# A nanobody against the DUF6457 protein of Ferrithrix thermotolerans

The target, a DUF6457 domain-containing protein: MVDSNEFLKSVANAFHVRVPSDEEIEDVLRIASVAAHSSERKMAPIVCWLSALAGLSPEEALEIVASVASQT

The starting nanobody: QVQLVETGGGLVQAGGSLRLSCAASGNTSSIRPRGWYRQAPGKQRELVAAITRRGRTVYADSVQGRFTISRDNAKNAVYLQMNSLTPEDTAVYFCNANAPSEKRRYGVEHYWGQGTQVTVSS

Folding the sequences together gives this model.
Amino acid sequence: MVDSNEFLKSVANAFHVRVPSDEEIEDVLRIASVAAHSSERKMAPIVCWLSALAGLSPEEALEIVASVASQT
Amino acid sequence: QVQLVETGGGLVQAGGSLRLSCAASGNTSSIRPRGWYRQAPGKQRELVAAITRRGRTVYADSVQGRFTISRDNAKNAVYLQMNSLTPEDTAVYFCNANAPSEKRRYGVEHYWGQGTQVTVSS
């Protein structure tokens, strides 16, 4: 079993991107939580991917996802 | 304790304008109103407009080009300028803020005002 920090670093390196900060990771986890609670669990990874496609920071993506979730 | 208070609603003829205001009171350092929602009788509450901390705006398709959301960070307030109103805009309008939950890890808490009625007559 690979240590989670080492795994994260390895994946980031393989994608040629920087390792996210702790604050960024927390915001991604919040996006996942909002998506799962607003719809179903499978939406968590999908919405996180959508935020990356939109080119948003995790902080700004969270604000938008939370606003969309509030409409229901 | 945070309270969101909406003002500016009322009765207006089609084609008219209204400006809604929402302010937060209480311990507001982490709670900022950022969104407007509306609910017409028999319908679900829908997002009308939202604004992020960096100023990015989101609008419902039905209001794009007619409504403008803005904020005043010093007053911890958010506004909705509504132009070219139609009877389909008739609803109770709610102000909203979202903040990280202190109770649920990775959760978000939603704060709502009591709402203000907007009625557009033909």

The site spans two helical stretches of the target, Glu26 to Val34 and Glu59 to Ser70, plus the loop residues Leu56, Gln71 and Thr72. The binder's CDR2 meets the acidic Glu59, Glu60 and Glu63, its framework lies against the target's C-terminal end, and CDR3 reaches both stretches. Numbering is sequential along each chain, with no antibody scheme.

Every structure and outcome here is a model's prediction, not a laboratory measurement. Each variant mutates the running best and is compared with it.

## CDR2 and the base of CDR3

The first variant changes threonine 52 to asparagine and arginine 54 to methionine in CDR2. Thr52 hydrogen-bonds to the target's Glu60 and rests against Glu63 and Ile64, while Arg54 only grazes Ser57 and Glu60. This is a much poorer predicted binder, and the model cannot place it reliably. Losing a snug threonine or a positive charge beside an acidic surface could each be responsible.

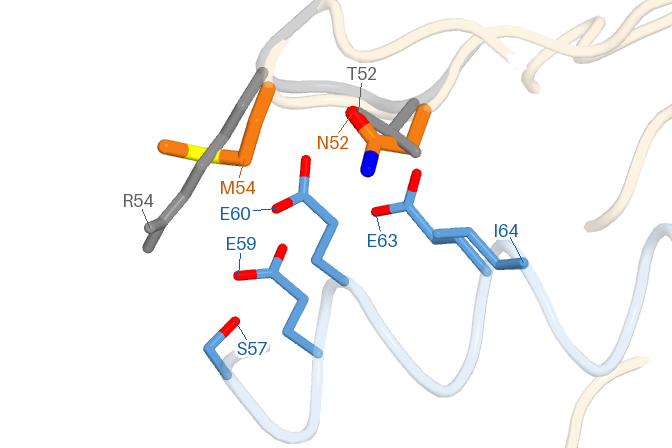
Threonine 52 to asparagine and arginine 54 to methionine, laid onto the earlier pose near the target's Glu60, Glu63 and Ile64, with old side chains gray, new ones orange and target residues blue. Throughout, dashed lines are the polar contacts of just the one model drawn; some don't hold up in repeat predictions, and the text doesn't count them.

In CDR3, asparagine 96 and asparagine 98 both go to glycine. Asn96 hardly reaches the target's Ser70, whereas Asn98 hydrogen-bonds to it and touches Ala66. Predicted binding is reduced, again with no dependable pose. The glycines remove polar groups and may loosen the base of the loop.

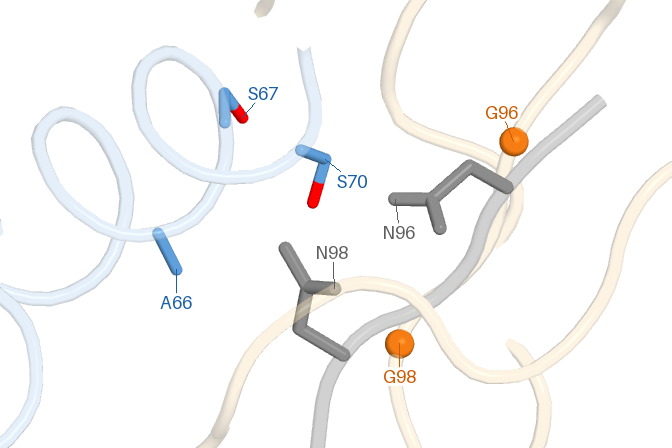
Asparagines 96 and 98 to glycine, with the target's Ala66, Ser67 and Ser70.

## CDR3 and the target's C-terminal end

Next comes histidine 110 to lysine, replacing a ring that hydrogen-bonds to the target's Ser70. The mutation is predicted to strengthen binding and joins the running best. Lys110 hydrogen-bonds to the backbone of the target's Ala66 and Ala69 and lies along Ser70 and Thr72. Carbonyls at a helix's C-terminal end often lack partners, so a flexible, positive side chain plausibly suits them. The binder's Arg34 loses its salt bridge to the target's Glu63 in the process.

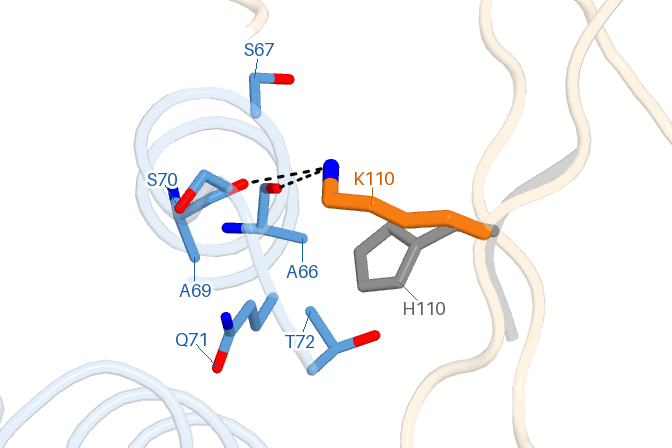
Histidine 110 to lysine, with the target's Ala66, Ala69, Ser70 and Thr72.

Asparagine 98 to glutamine lengthens a side chain that now rests on the target's Ala66. By the model, this variant is less likely to bind. Gln98 hydrogen-bonds to the target's Ser67, but the binder's Tyr37 and Arg104 lose their bonds to the target backbone. In this setting the extra length seems to disturb neighboring contacts.

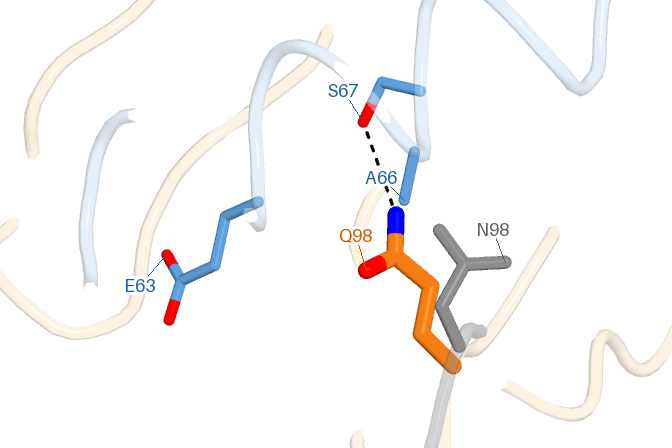
Asparagine 98 to glutamine, with the target's Glu63, Ala66 and Ser67.

Valine 108 to threonine alters a residue that sits against the target's Val34 and Thr72 and bonds to Thr72 through its own backbone. Predicted binding is sharply reduced. Thr108 keeps only a faint contact with Val34. The two side chains have nearly the same shape, so the likely problem is a hydroxyl where the target offers a nonpolar surface.

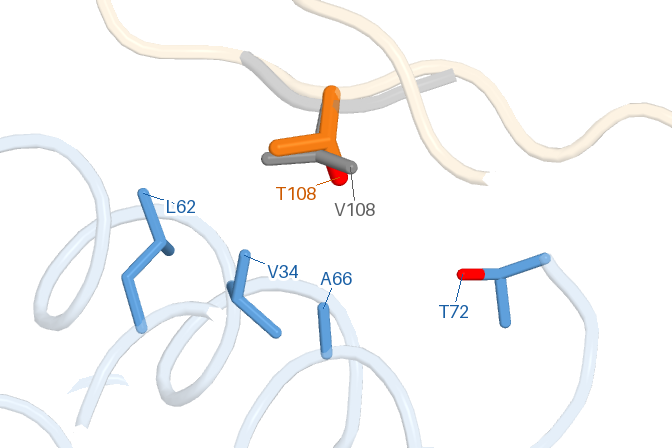
Valine 108 to threonine, with the target's Val34, Leu62, Ala66 and Thr72.

Arginine 104 to glutamate is paired with lysine 110 to histidine. Arg104 hydrogen-bonds to the backbone of the target's Thr72, and Lys110 to that of Ala66 and Ala69. The pair is predicted to weaken binding. Glu104 just brushes the target's His37, and His110 returns to Ser70. Undoing the lysine could explain the result, leaving the glutamate's role unknown.

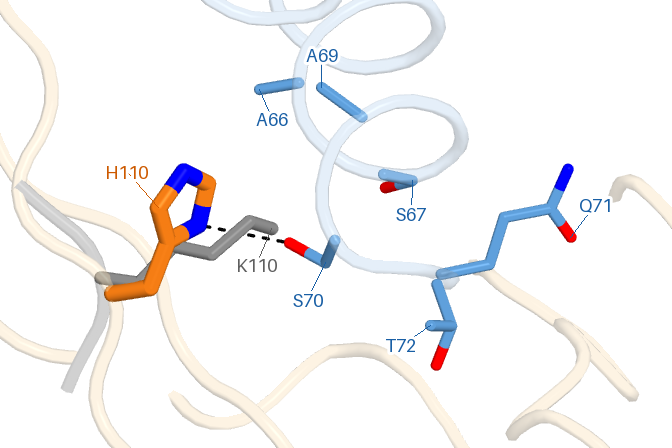
Lysine 110 to histidine, with the target's Ala66, Ala69, Ser70 and Thr72.

## CDR2 and the acidic patch

Arginine 53 to tyrosine replaces a residue that forms a salt bridge with the target's Glu59, leans on Glu63 and hydrogen-bonds to it through the backbone. The variant is far less likely to bind, by the model, which finds no convincing arrangement for it. A neutral ring cannot supply the salt bridge, which probably helps anchor CDR2.

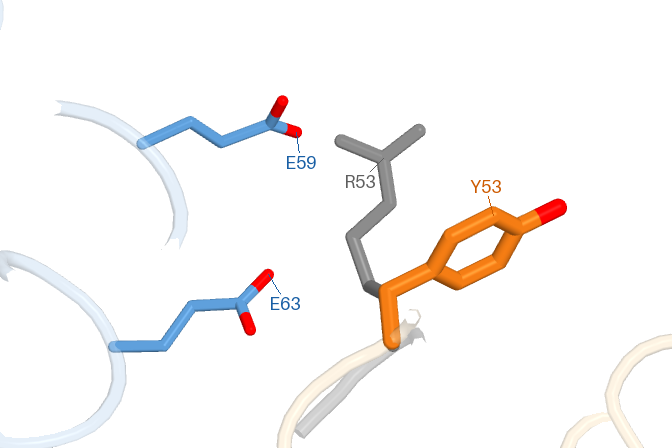
Arginine 53 to tyrosine, with the target's Glu59 and Glu63.

Another variant combines arginine 56 to histidine with arginine 104 to leucine. Arg56 lies against the target's Leu56 and Ile64, and Arg104 bonds to the Thr72 backbone. Predicted binding drops steeply, and the pose becomes uncertain. Removing positive charge opposite an acidic target is a plausible cause, though the two mutations cannot be separated.

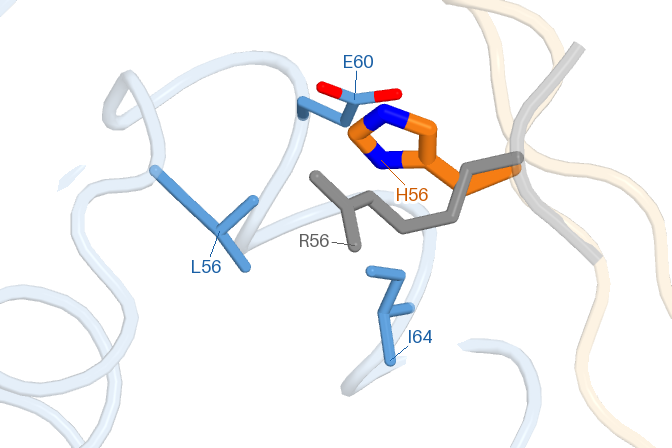
Arginine 56 to histidine, laid onto the earlier pose near the target's Leu56, Glu60 and Ile64.

Alanine 50 to tyrosine enlarges a residue that scarcely meets the target's Ser67. Predicted binding is essentially unchanged, and the alanine stays. Tyr50 hydrogen-bonds to the target's Glu63 and touches Ser67, but the binder's Tyr37, Leu47 and Asn98 each give up contact nearby. The gains and losses may simply cancel.

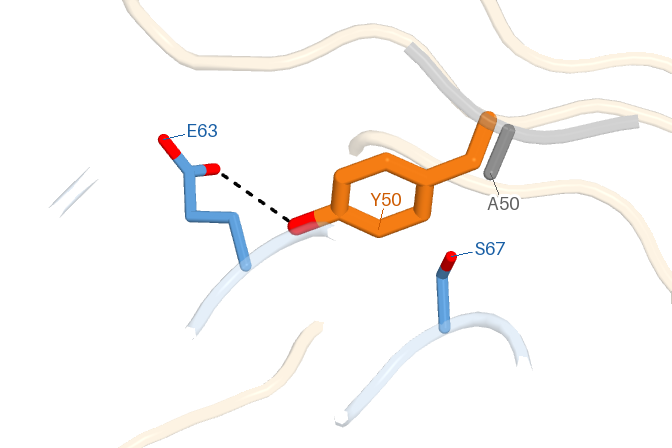
Alanine 50 to tyrosine, with the target's Glu63 and Ser67.

## CDR3 and CDR1 along the helices

Lysine 110 to tyrosine swaps out the amine bonded to the backbone of the target's Ala66 and Ala69. The result is a poorer predicted binder. Tyr110 rests on Ala66 and Ser70 without those hydrogen bonds. As with histidine, a ring appears to serve this helix end less well than a flexible cation.

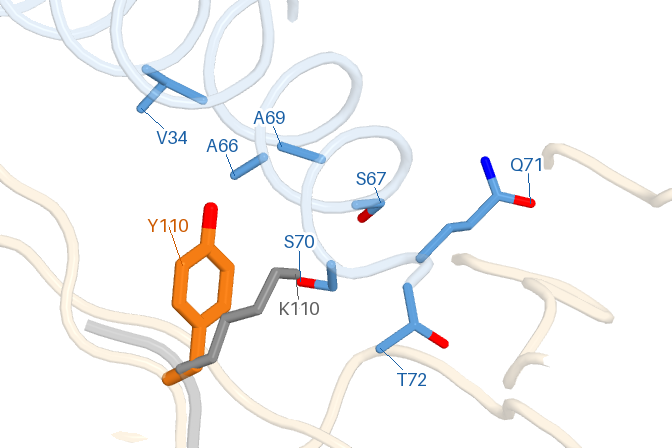
Lysine 110 to tyrosine, with the target's Ala66, Ala69 and Ser70.

In CDR1, arginine 34 goes to methionine; by now the arginine only skims the target's Glu63. Predicted binding is improved, and the mutation is carried forward. Met34 has no steady contact with the target, but the binder's Arg32 now forms a salt bridge with Asp27 and touches Glu63, despite nearing the target's like-charged Arg30. The benefit looks indirect, perhaps because CDR1 settles differently without an underused charge.

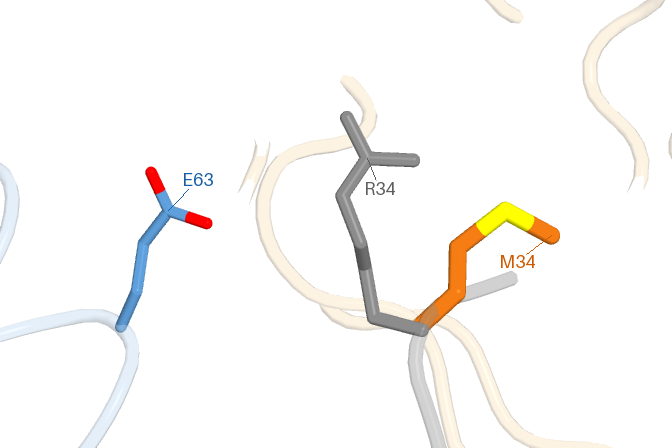
Arginine 34 to methionine, with the target's Glu63.

Arginine 54 to serine comes together with glycine 107 to proline. Arg54 now lies against the target's Glu60, and Gly107 makes marginal contact with Arg30. This variant is less likely to bind, according to the model. Ser54 hydrogen-bonds to Glu60 and Pro107 meets Arg30, Ser33 and Val34, but the binder's Tyr106 loses Leu29 and Arg30, and Val108 loses Val34. The proline may displace its neighbors, though the lost charge could also matter.

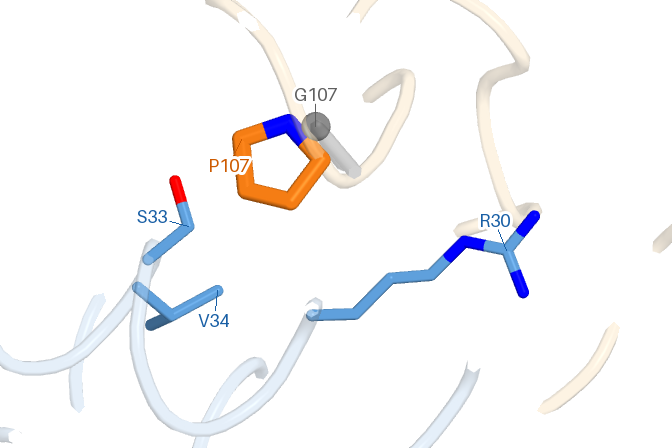
Glycine 107 to proline, with the target's Arg30, Ser33 and Val34.

Proline 33 to glycine removes a CDR1 ring that sits against the target's Glu63. Predicted binding holds about level, so the running best stands. Unlike proline, glycine has a backbone NH, and Gly33 makes a backbone hydrogen bond to Glu63. The binder's Arg53 loses the salt bridge it has acquired with that glutamate, possibly offsetting the gain.

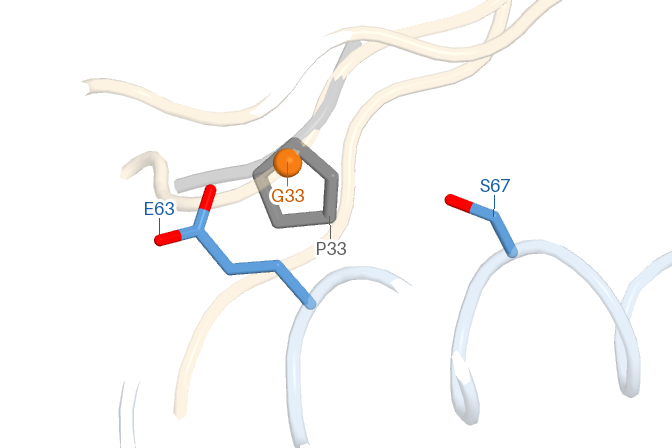
Proline 33 to glycine, with the target's Glu63 and Ser67.

Proline 33 to valine puts a branched side chain at the same Glu63 contact. There is no appreciable change in predicted binding, and proline stays. Val33 both touches the target's Glu63 and bonds to it through the backbone, while the binder's Arg53 again loses that salt bridge. It looks like a similar trade.

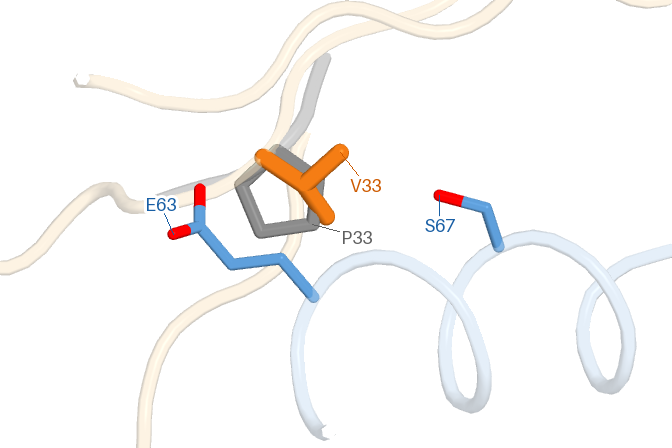
Proline 33 to valine, with the target's Glu63 and Ser67.

## The helix face from Glu63 to Ser70

Valine 58 to isoleucine is combined with asparagine 98 to glutamine. Val58 touches the target's Ile64, and Asn98 is now only loosely in contact with Ala66 and Ser67. This is a better predicted binder and becomes the running best. Ile58 keeps the Ile64 contact, and Gln98 rests on Ala66 and hydrogen-bonds to its backbone and to Ser70. The binder's framework also gains contacts from Ser70 to Thr72. Glutamine alone was unfavorable earlier, so Met34 or Ile58 may let it sit differently, but neither mutation in this pair can be credited alone.

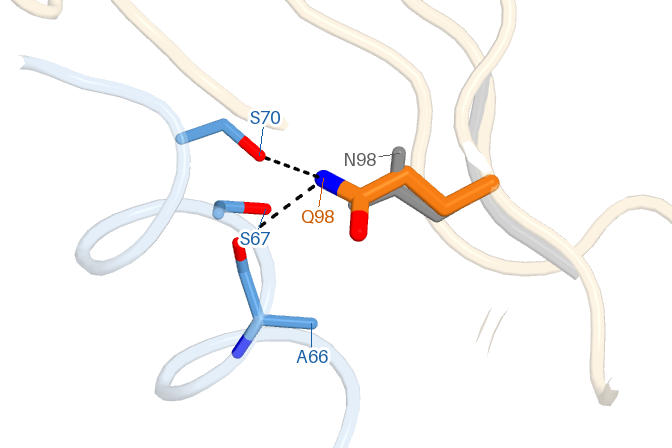
Asparagine 98 to glutamine, with the target's Ala66, Ser67 and Ser70.

On this background, proline 33 to leucine again replaces the ring against the target's Glu63. The mutation is predicted to weaken binding greatly, and no reliable pose emerges. Since glycine and valine were tolerated, leucine may be too bulky, although the background has also changed.

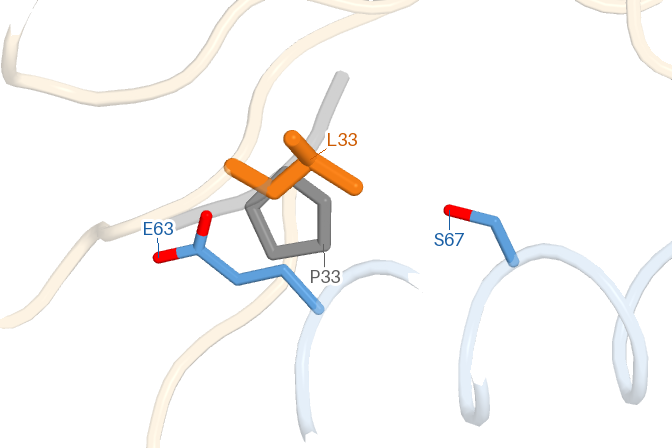
Proline 33 to leucine, with the target's Glu63 and Ser67.

Asparagine 96 to lysine changes a residue at the fringe of the target's Ser70. Predicted binding is reduced. Lys96 only grazes the target's Ala66, while the binder's Tyr37 loses its packing with Ser70 and Gln71, and Gln44 loses Thr72. The long side chain may unsettle the framework contacts without finding a partner of its own.

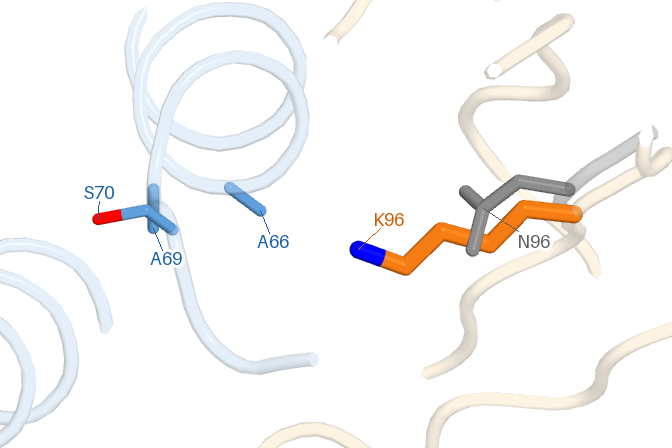
Asparagine 96 to lysine, with the target's Ala66, Ala69 and Ser70.

Proline 33 to serine brings a small polar residue to the Glu63 contact. The variant is a poorer predicted binder. Ser33 touches the target's Glu63 and makes the familiar backbone bond, yet the binder's Ile58 loses Ile64, Leu47 loses Val68, and Gln98 loses its bond to Ala66 while gaining one to Ser67. The local contacts do not explain why serine fares worse than glycine or valine.

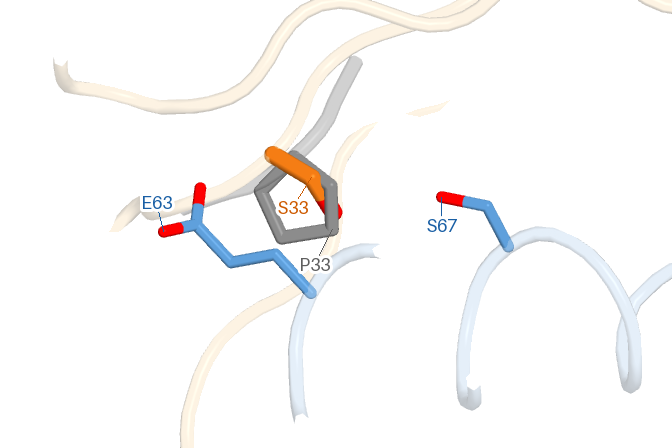
Proline 33 to serine, with the target's Glu63 and Ser67.

Isoleucine 58 to leucine moves the branch of a side chain resting on the target's Ile64. Predicted binding is about the same, and isoleucine is retained. Leu58 only lightly contacts the target's Ile64 and Val68, suggesting that this spot tolerates some variation in aliphatic shape.

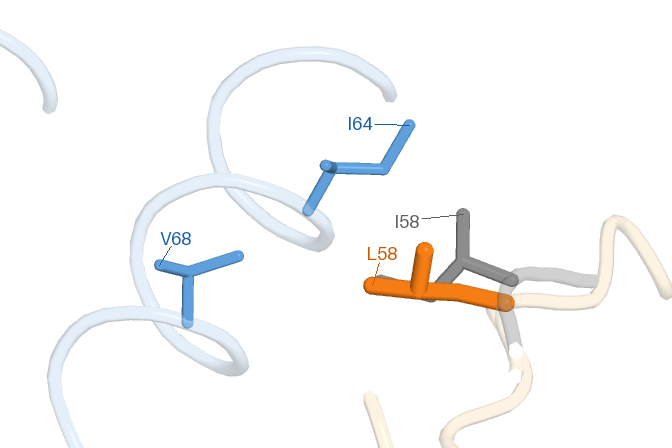
Isoleucine 58 to leucine, with the target's Ile64 and Val68.

## What this target wants

The best design overall: QVQLVETGGGLVQAGGSLRLSCAASGNTSSIRPMGWYRQAPGKQRELVAAITRRGRTIYADSVQGRFTISRDNAKNAVYLQMNSLTPEDTAVYFCNAQAPSEKRRYGVEKYWGQGTQVTVSS

It carries arginine 34 to methionine, valine 58 to isoleucine, asparagine 98 to glutamine and histidine 110 to lysine. It is a far better predicted binder than the start, with a confidently modelled interface.

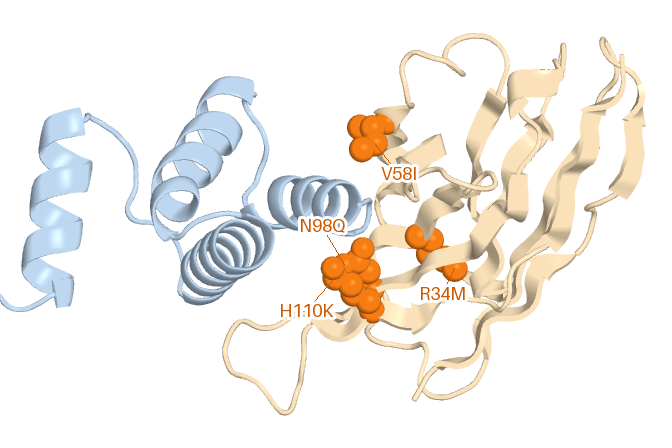
The final complex, with the target pale blue, the binder pale orange and the side chains that differ from the start as orange spheres.

At the target's acidic patch, the predictions favor the binder's Arg53 against Glu59 and, on evidence from paired mutations, keeping Thr52, Arg54 and Arg56 near Glu60. Nonpolar target residues call for nonpolar partners: the binder's Val108 at Val34 and an aliphatic residue 58 at Ile64. The binder's Tyr106, never mutated, covers Glu26, Leu29 and Arg30.

At the helix end, the predictions favor flexible hydrogen-bond donors: the binder's Lys110, which finishes bonded to the target's Ser70, and Gln98, at least alongside Met34 and Ile58. The framework's Tyr37, Gln44, Arg45, Leu47 and Trp112 hold the stretch from Ser67 to Thr72.

Positive charge is favored only in the right places, since methionine outperforms arginine at binder position 34 and lysine is unfavorable at 96. The predictions also argue against a ring at binder positions 53 or 110, a hydroxyl at 108, leucine or serine at 33, and glycines at both 96 and 98.